The surface this antibody Fv covered on its target, an antitoxin, combined loops bearing greasy and basic side chains with helices bearing aromatic, aliphatic and acidic ones. The structures, and every change in binding described here, came from computation rather than experiment.

Target sequence: MKKIKGIEINPKIMFGKPVIAGTRIPVYLILDLLADGITRKEIIQDYYPSLTEEDVNAALKYGAKVIQNEEIKFVEKPEKSRIASL

Starting Fv: VH: EVQLVESGGGVVQPGRSLRLSCAASGFTFKYYDMHWVRQAPGKGLEWVAVITSFNDKKYYADSVKGRFTISRDNSKSTLYLQMNNLRAEDTAVYYCARDAIDLPAPSSGSSTVFPYWGQGTLVTVSS VL: QSVLTQPPSVSAAPGQKVTISCSGSSSNIGSSDVSWYQQLPGTAPKLLIYDTNQRPSGIPDRFSGSKSGTSATLGITGLQTGDEADYYCGTFDSSTISIVFGGGTKLTVL

Structure prediction before any mutation:
């Protein structure tokens, strides 16, 4: 089982989707709600009252971190150890 | 008022194909993992397949792998099961089941759970 | 057969207590929480217990769950005739990346 601060990735929870730690709520559900114009306040008040603003921010930070670590393959291929450490 | 309504069951001969549908309402369909679970007459529950939300990843029980295909159409809030090369052993009531994201979050040991089920549709495979 | 083993049947008188066992392995019950489902005759299954010992809203506290090692137990106290049903345990199996159920236990209230 692998944990990133506020985020859990565990095969037995939601088939290994990244979730807010201690919940079944997938990270990309939070990101999709935000992209649809649902505010952090609305997510907590109207959708998932057990979440905190820190949890919503953790979802955003996780998305940013995934993008920062993404391998780019059209020019050269970096060593795979950088991707595998996730 | 979550509702799941299966359809498409019937009597078919071995080796033939059948497609099941599950019409969903009362929730935002695209956010939920969706499953098929079947129950042979007089027997227990057998999980068949899942299609995950957002990335449409698919997992199957070994008994149906290579023969069944789970799919979804989020614009129609509908789950599908394409069943090819049907066998007598596939005779069962097929349930559509919704995974949970809205139950309280107890521990890191949590696993898949089905708080919502349809009423089922009967598939009979016989000569 | 079913991956998880349950007794085929159990029985007890109204008002009494019964337990239903569910035996698995390290790849399922040993590493994952267990859910329990009640199936009344002619109906779809209903979630009774999730995450080993949690009750969804509307399930009375005379229903309880626990696990130890690779086995899980459903407990029912104060038995009522309306509790006559089939009971199934379910969990995640990491070796097959799938959901597995027990074979079911028929509860008869005498």

Numbering runs sequentially along each chain, and residues given without a heavy-chain or light-chain label belong to the target. At the start, Phe15 was surrounded by side chains from both antibody chains, while Lys17, Arg24, Asp32 and Asp36 formed salt bridges with the binder. Each trial was built on the running best and compared with it.

## Trial 1: heavy-chain 33 and 102

Heavy-chain Asp33→Trp and Asp102→Glu together gave higher predicted affinity. The CDR-H1 aspartate had formed a salt bridge with Lys17. The tryptophan instead packed against Met14, Phe15 and Lys17 and hydrogen-bonded to Tyr28, so its broad ring plausibly repaid the lost charge pair. Neither acid at heavy-chain 102 made steady contact, although this trial could not separate the swaps. Both were carried forward.

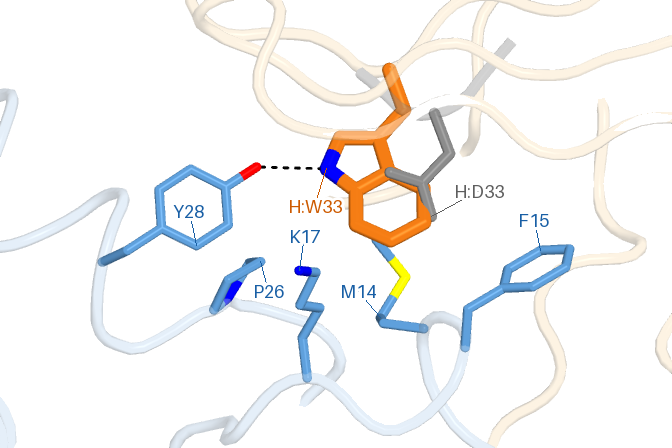
Heavy-chain Asp33→Trp beside Met14, Phe15, Lys17 and Tyr28, with the old side chain gray, the new one orange and target residues blue. The close-ups each come from a single predicted structure, whose polar contacts are dashed; the text follows the consensus of the predictions, so the two can differ.

## Trial 2: heavy-chain 33 and 53

Heavy-chain Trp33→Asp with Ser53→Asp ranked lower. Both aspartates formed salt bridges with Lys17, but the tryptophan's packing disappeared, as did the CDR-H2 serine's backbone hydrogen bond to Tyr28. Extra charge pairing apparently could not replace those contacts, and the running best stood.

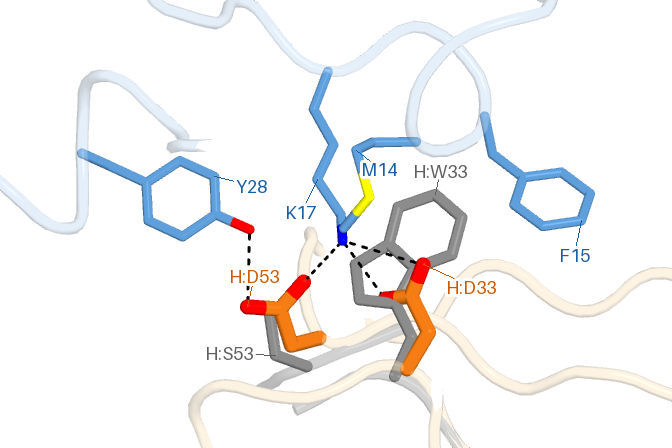
Heavy-chain Trp33→Asp and Ser53→Asp near Met14, Phe15, Lys17 and Tyr28, with the old binder laid onto the new pose.

## Trial 3: heavy-chain 53 and 59

The predicted effect of heavy-chain Ser53→Ala and Tyr59→Arg was strongly negative. The serine had hydrogen-bonded to Tyr28, and the tyrosine had rested against Phe15. Alanine lacks a hydroxyl, and arginine puts a charge where an aromatic ring had been. Either could have hurt, but the variant could not be placed reliably on the target, so its contacts were unknown.

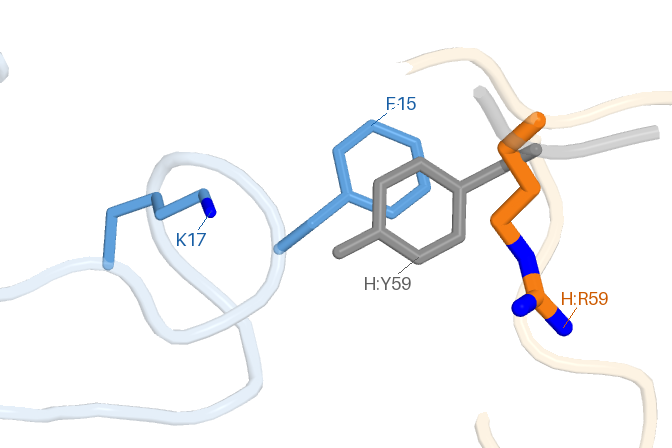
Heavy-chain Tyr59→Arg with the target's Phe15 and Lys17.

## Trial 4: heavy-chain 99 and light-chain 51

Combining heavy-chain Asp99→Leu with light-chain Asp51→Pro was predicted to weaken binding greatly. The heavy-chain aspartate had only grazed Met14, whereas the light-chain one had formed a salt bridge with Arg24. Proline cannot supply that charge and might distort CDR-L2. With no trustworthy model of the complex, neither swap could be singled out.

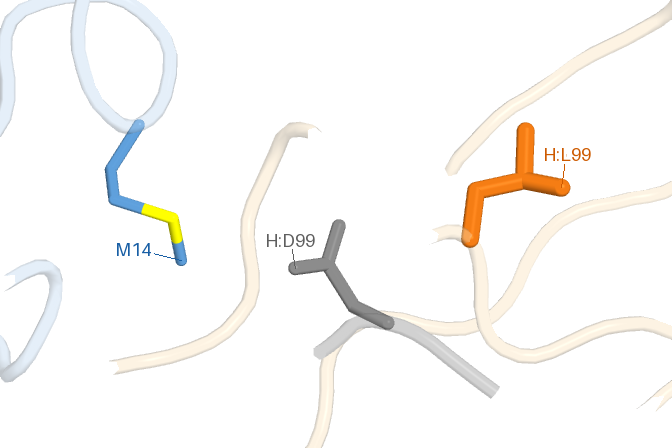
Heavy-chain Asp99→Leu near Met14, with the variant laid onto the earlier design's pose.

## Trial 5: heavy-chain 54 and 99

Heavy-chain Phe54→Ile plus Asp99→Ser ranked far lower, again without a dependable binding pose. The phenylalanine had lain against Tyr28, Leu29 and Asp32. The aspartate had little target contact, but it was replaced in both this trial and the previous one, hinting that it might support the base of CDR-H3.

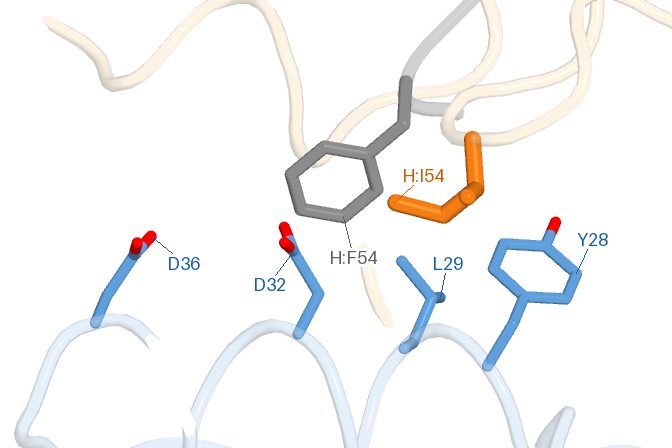
Heavy-chain Phe54→Ile beside Tyr28, Leu29, Asp32 and Asp36.

## Trial 6: heavy-chain 101

On its own, heavy-chain Ile101→Pro was predicted to be beneficial. The isoleucine had packed against Met14, Ile25, Pro26 and Leu29, while the proline settled against Arg24 and Tyr48. Proline restricts the backbone, so it may have held CDR-H3 in a shape suited to this surface. It joined the running best.

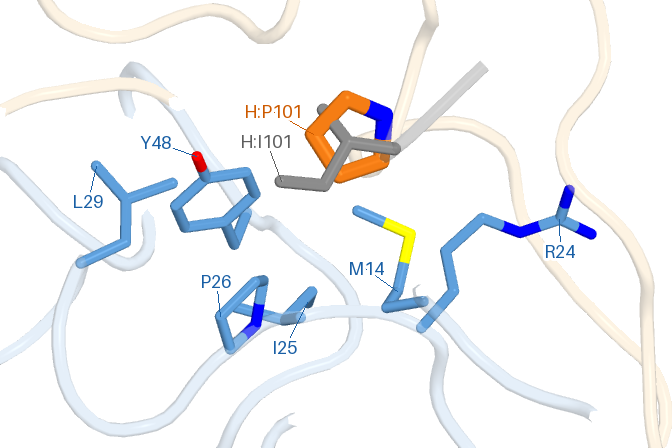
Heavy-chain Ile101→Pro among Met14, Arg24, Ile25, Pro26, Leu29 and Tyr48.

## Trial 7: heavy-chain 53 and light-chain 99

Predicted affinity was lower with heavy-chain Ser53→Asp and light-chain Ile99→Val. The aspartate still hydrogen-bonded to Tyr28, but lost the serine's backbone bond and brought a negative charge close to Asp32. The shorter valine no longer held steady contact with Phe15. Repulsion and looser packing were both plausible costs.

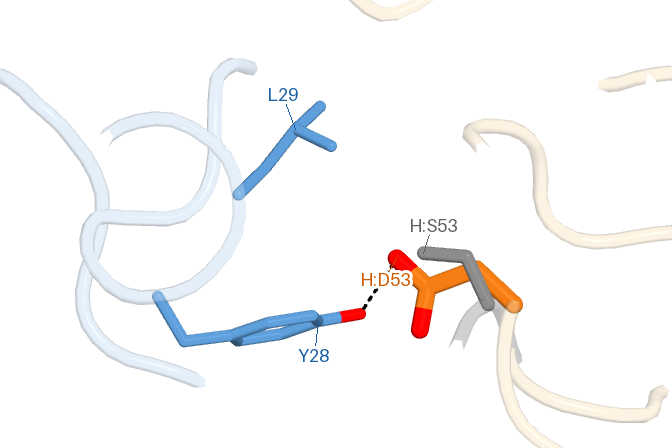
Heavy-chain Ser53→Asp next to Tyr28 and Leu29.

## Trial 8: heavy-chain 33

Heavy-chain Trp33→Asp alone was predicted to be strongly deleterious. The salt bridge to Lys17 returned, at the expense of packing on Met14, Phe15 and Lys17 and the hydrogen bond to Tyr28. Neighboring contacts with Tyr47 and Tyr48 also faded. This isolated the tryptophan's contribution and suggested that covering the patch mattered more than pairing with its lysine.

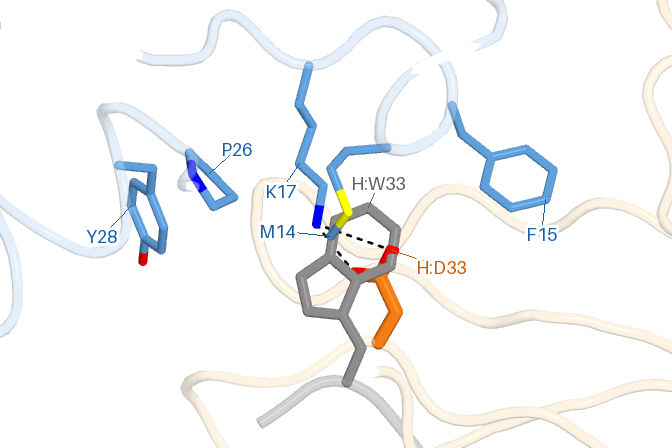
Heavy-chain Trp33→Asp beside Met14, Phe15, Lys17, Pro26 and Tyr28.

## Trial 9: heavy-chain 31 and light-chain 31

Heavy-chain Tyr31→Gly together with light-chain Ser31→Ala ranked far below the running best. The tyrosine had spanned Leu29, Leu33 and Tyr47 and hydrogen-bonded to Asp36, while the serine had made a backbone hydrogen bond to Lys12. No convincing pose emerged. Removing the whole tyrosine side chain seemed the likelier cause, though it was not tested separately.

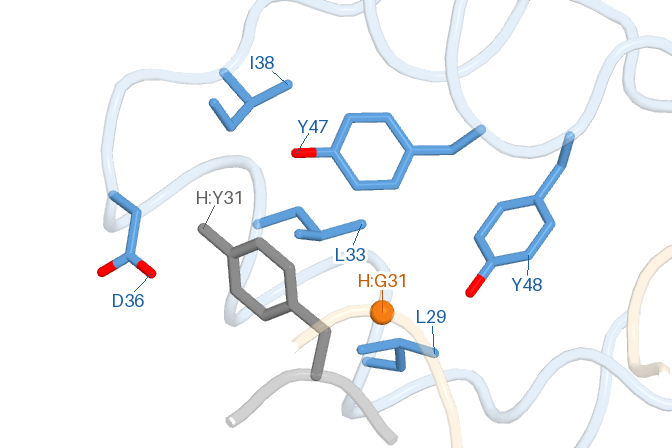
Heavy-chain Tyr31→Gly near Leu29, Leu33, Asp36 and Tyr47.

## Trial 10: heavy-chain 103 and 109

For heavy-chain Leu103→Ile and Gly109→Phe, the predicted effect was negative. The isoleucine gained a backbone hydrogen bond to Arg24, which the leucine had only brushed. The phenylalanine merely skimmed Asn10, much as the glycine had skimmed Ile13. CDR-H3 gained contacts with Gly22 and Thr23, but CDR-H2 lost some with Tyr28 and Leu29, perhaps a poor exchange.

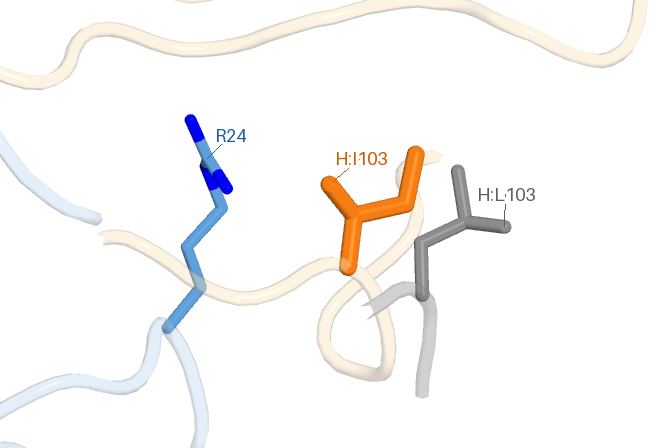
Heavy-chain Leu103→Ile next to the target's Arg24.

## Trial 11: heavy-chain 59

The single swap heavy-chain Tyr59→Val was predicted to weaken binding. Valine still packed on Phe15, but offers less surface than an aromatic ring. CDR-H2 also lost contacts with Tyr28 and Leu29 as CDR-H3 gained others, suggesting that the tyrosine helped seat the binder.

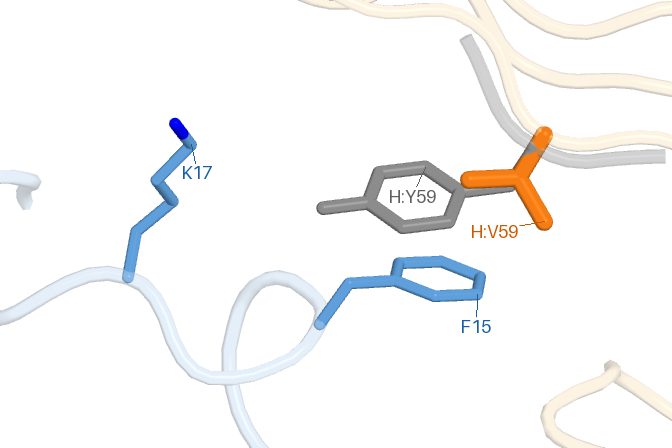
Heavy-chain Tyr59→Val with Phe15 and Lys17.

## Trial 12: heavy-chain 33 and 101

With heavy-chain Trp33→Asp and Pro101→Thr, predicted affinity was much lower. The aspartate again traded broad packing for a Lys17 salt bridge, and the threonine made only glancing contacts where proline had packed on Arg24 and Tyr48. Losing the tryptophan had already been very costly alone, so the threonine's share was unclear.

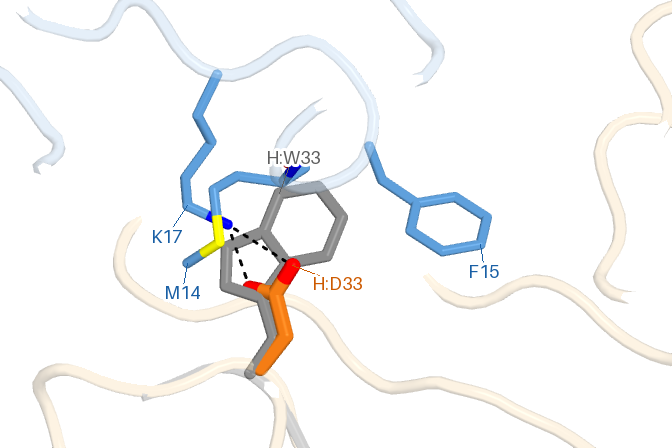
Heavy-chain Trp33→Asp near Met14, Phe15 and Lys17, with the old binder laid onto the new pose.

## Trial 13: heavy-chain 106

Heavy-chain Pro106→Gln was predicted to be neutral. The proline had scarcely reached Gly22, and the glutamine found no lasting partner, as would be expected for a tolerant position at the edge of the interface. The running best was unchanged.

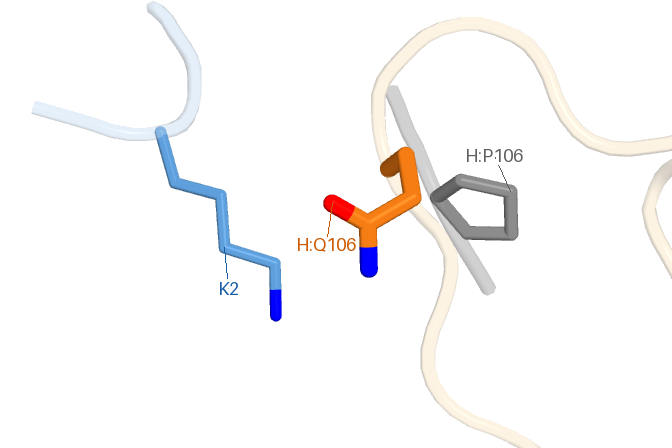
Heavy-chain Pro106→Gln with the target's Lys2.

## Trial 14: heavy-chain 102

Heavy-chain Glu102→Ser ranked far lower. By this stage the glutamate packed on Tyr48, and so did the serine, so direct contact did not explain the drop. However, heavy-chain Pro101 lost Tyr48, and Arg24 switched its salt bridge from light-chain Asp51 to heavy-chain Asp99. The glutamate's length or charge may have helped organize this region.

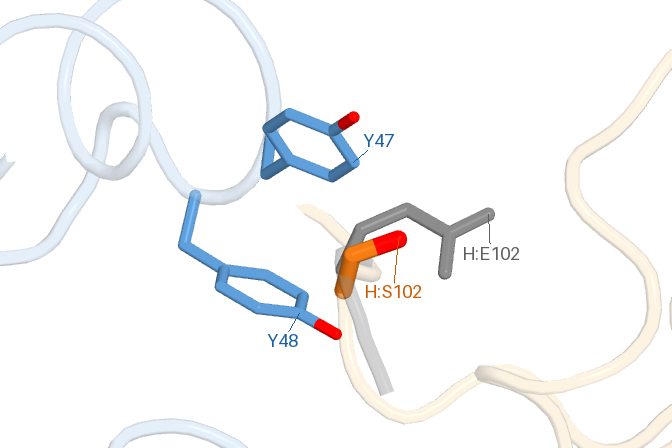
Heavy-chain Glu102→Ser beside Tyr47 and Tyr48.

## Trial 15: heavy-chain 54 and light-chain 97

Heavy-chain Phe54→Asp with light-chain Ile97→Phe was predicted to strengthen binding. The aspartate kept contact with Tyr28 but gave up Leu29 and Asp32. In CDR-L3, the new phenylalanine packed on Phe15 as the isoleucine had, possibly with a better ring-to-ring fit. CDR-H3 also gained contacts with Thr23 and Arg24, though similar gains had accompanied lower-ranking designs. Neither swap could be credited alone, and both were kept.

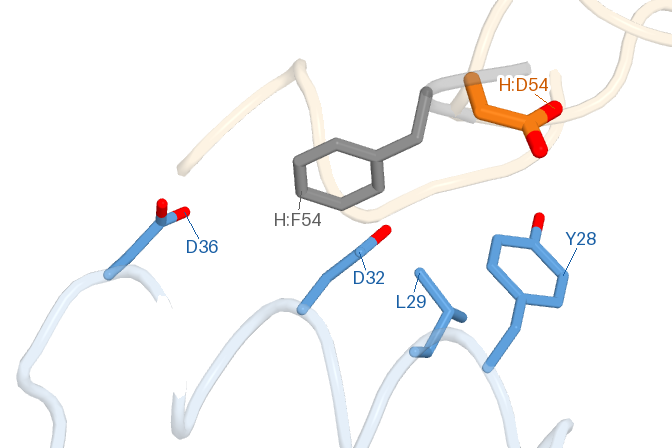
Heavy-chain Phe54→Asp near Tyr28, Leu29, Asp32 and Asp36.

## Trial 16: heavy-chain 33 and light-chain 32

Pairing heavy-chain Trp33→Asp with light-chain Ser32→Tyr had a strongly negative predicted effect. The tyrosine packed on Lys12, which the serine had hardly reached, but light-chain Phe92 lost both Pro11 and Lys12. The new ring thus seemed to replace existing contacts, and it did not make up for exchanging the tryptophan's packing for a Lys17 salt bridge.

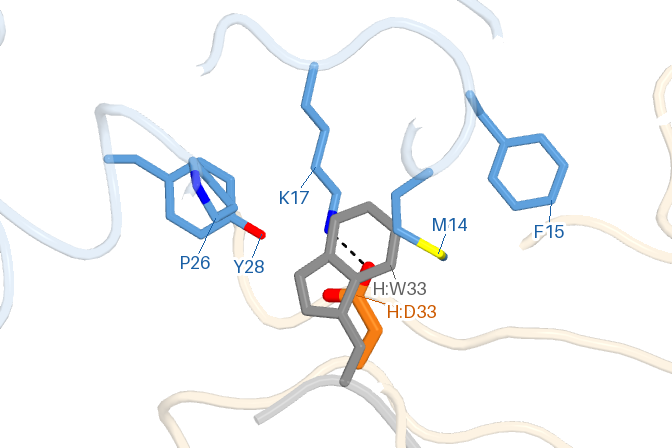
Heavy-chain Trp33→Asp among Met14, Phe15, Lys17, Pro26 and Tyr28.

## Trial 17: heavy-chain 106 and 109

Heavy-chain Pro106→Ser and Gly109→Ser ranked higher. The old residues had only brushed Gly22 and Lys12, and neither serine made steady contact. The backbone hydrogen bond to Arg24 moved from heavy-chain Pro104 to Leu103, and heavy-chain Ser53 gained packing on Tyr28. The contacts left the gain largely unexplained, though a change in loop shape was possible. Both swaps were carried forward.

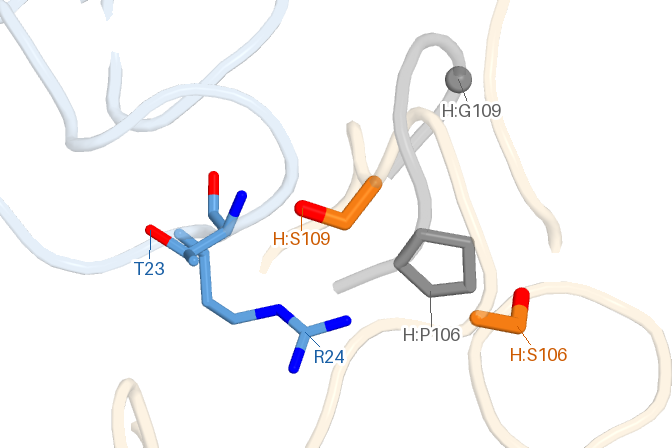
Heavy-chain Gly109→Ser and Pro106→Ser with Thr23 and Arg24, with the old binder laid onto the new pose.

## Trial 18: heavy-chain 31 and 110

Heavy-chain Tyr31→His plus Ser110→Ala was predicted to be strongly deleterious. Histidine preserved the Asp36 hydrogen bond and the packing on Leu33, but lost Leu29, Asp32 and Tyr47. Serine and alanine both made only slight contact at heavy-chain 110. The smaller, more polar ring was therefore the likelier cause, although the swaps were not separated.

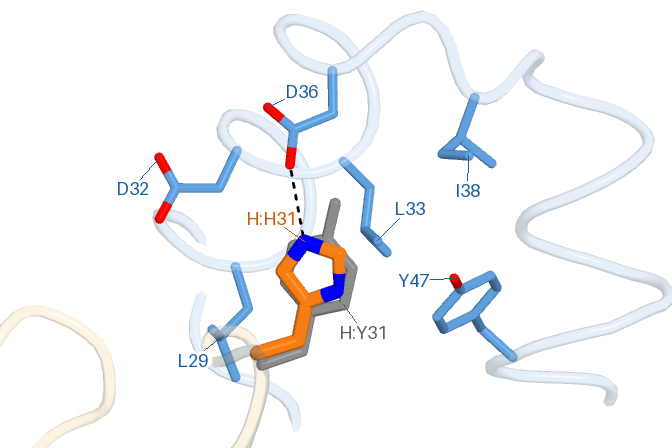
Heavy-chain Tyr31→His beside Leu29, Asp32, Leu33, Asp36 and Tyr47.

## The overall best

The design from trial 17 was the best overall, ranking far above the start with a confidently modelled interface. It carried heavy-chain Asp33→Trp, Phe54→Asp, Ile101→Pro, Asp102→Glu, Pro106→Ser and Gly109→Ser, plus light-chain Ile97→Phe.

Final Fv: VH: EVQLVESGGGVVQPGRSLRLSCAASGFTFKYYWMHWVRQAPGKGLEWVAVITSDNDKKYYADSVKGRFTISRDNSKSTLYLQMNNLRAEDTAVYYCARDAPELPASSSSSSTVFPYWGQGTLVTVSS VL: QSVLTQPPSVSAAPGQKVTISCSGSSSNIGSSDVSWYQQLPGTAPKLLIYDTNQRPSGIPDRFSGSKSGTSATLGITGLQTGDEADYYCGTFDSSTFSIVFGGGTKLTVL

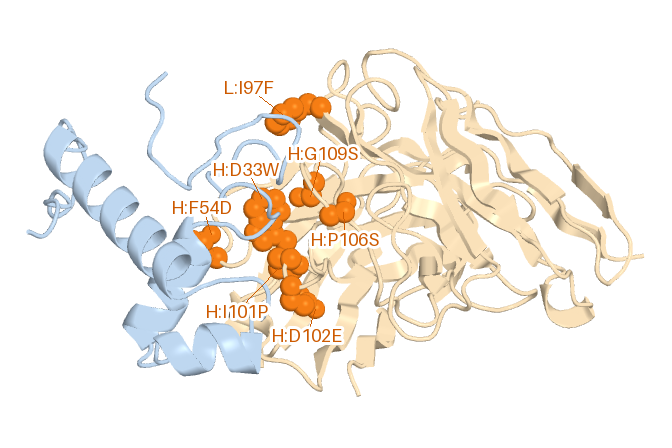
The whole final complex, with the target pale blue, the binder pale orange and side chains that differ from the start as orange spheres.

## What this target wants

The predictions favored a large hydrophobic enclosure around Phe15, built from heavy-chain Trp33, Trp47, Val50 and Tyr59 and light-chain Phe92, Phe97 and Ile99. Single swaps supported tryptophan over aspartate at heavy-chain 33 and tyrosine over valine at 59. Lys17 still had an acidic partner in heavy-chain Asp56.

On the helical side, the models favored heavy-chain Tyr31 covering Leu29, Leu33 and Tyr47, a small hydrogen-bonding serine at heavy-chain 53 against Tyr28, and heavy-chain Lys30 paired with Asp36, although this evidence came from paired swaps or contacts alone. Near Arg24 and Tyr48, single swaps favored proline over isoleucine at heavy-chain 101 and glutamate over serine at 102, with light-chain Asp51 supplying the salt bridge to Arg24. Heavy-chain 106 looked tolerant of polar residues.

The predictions argued against shrinking the aromatics at heavy-chain 31, 33 and 59, or trading broad packing for a salt bridge. More tentatively, they disfavored an acid at heavy-chain 53 and replacing heavy-chain Asp99, despite how little of the target it touched.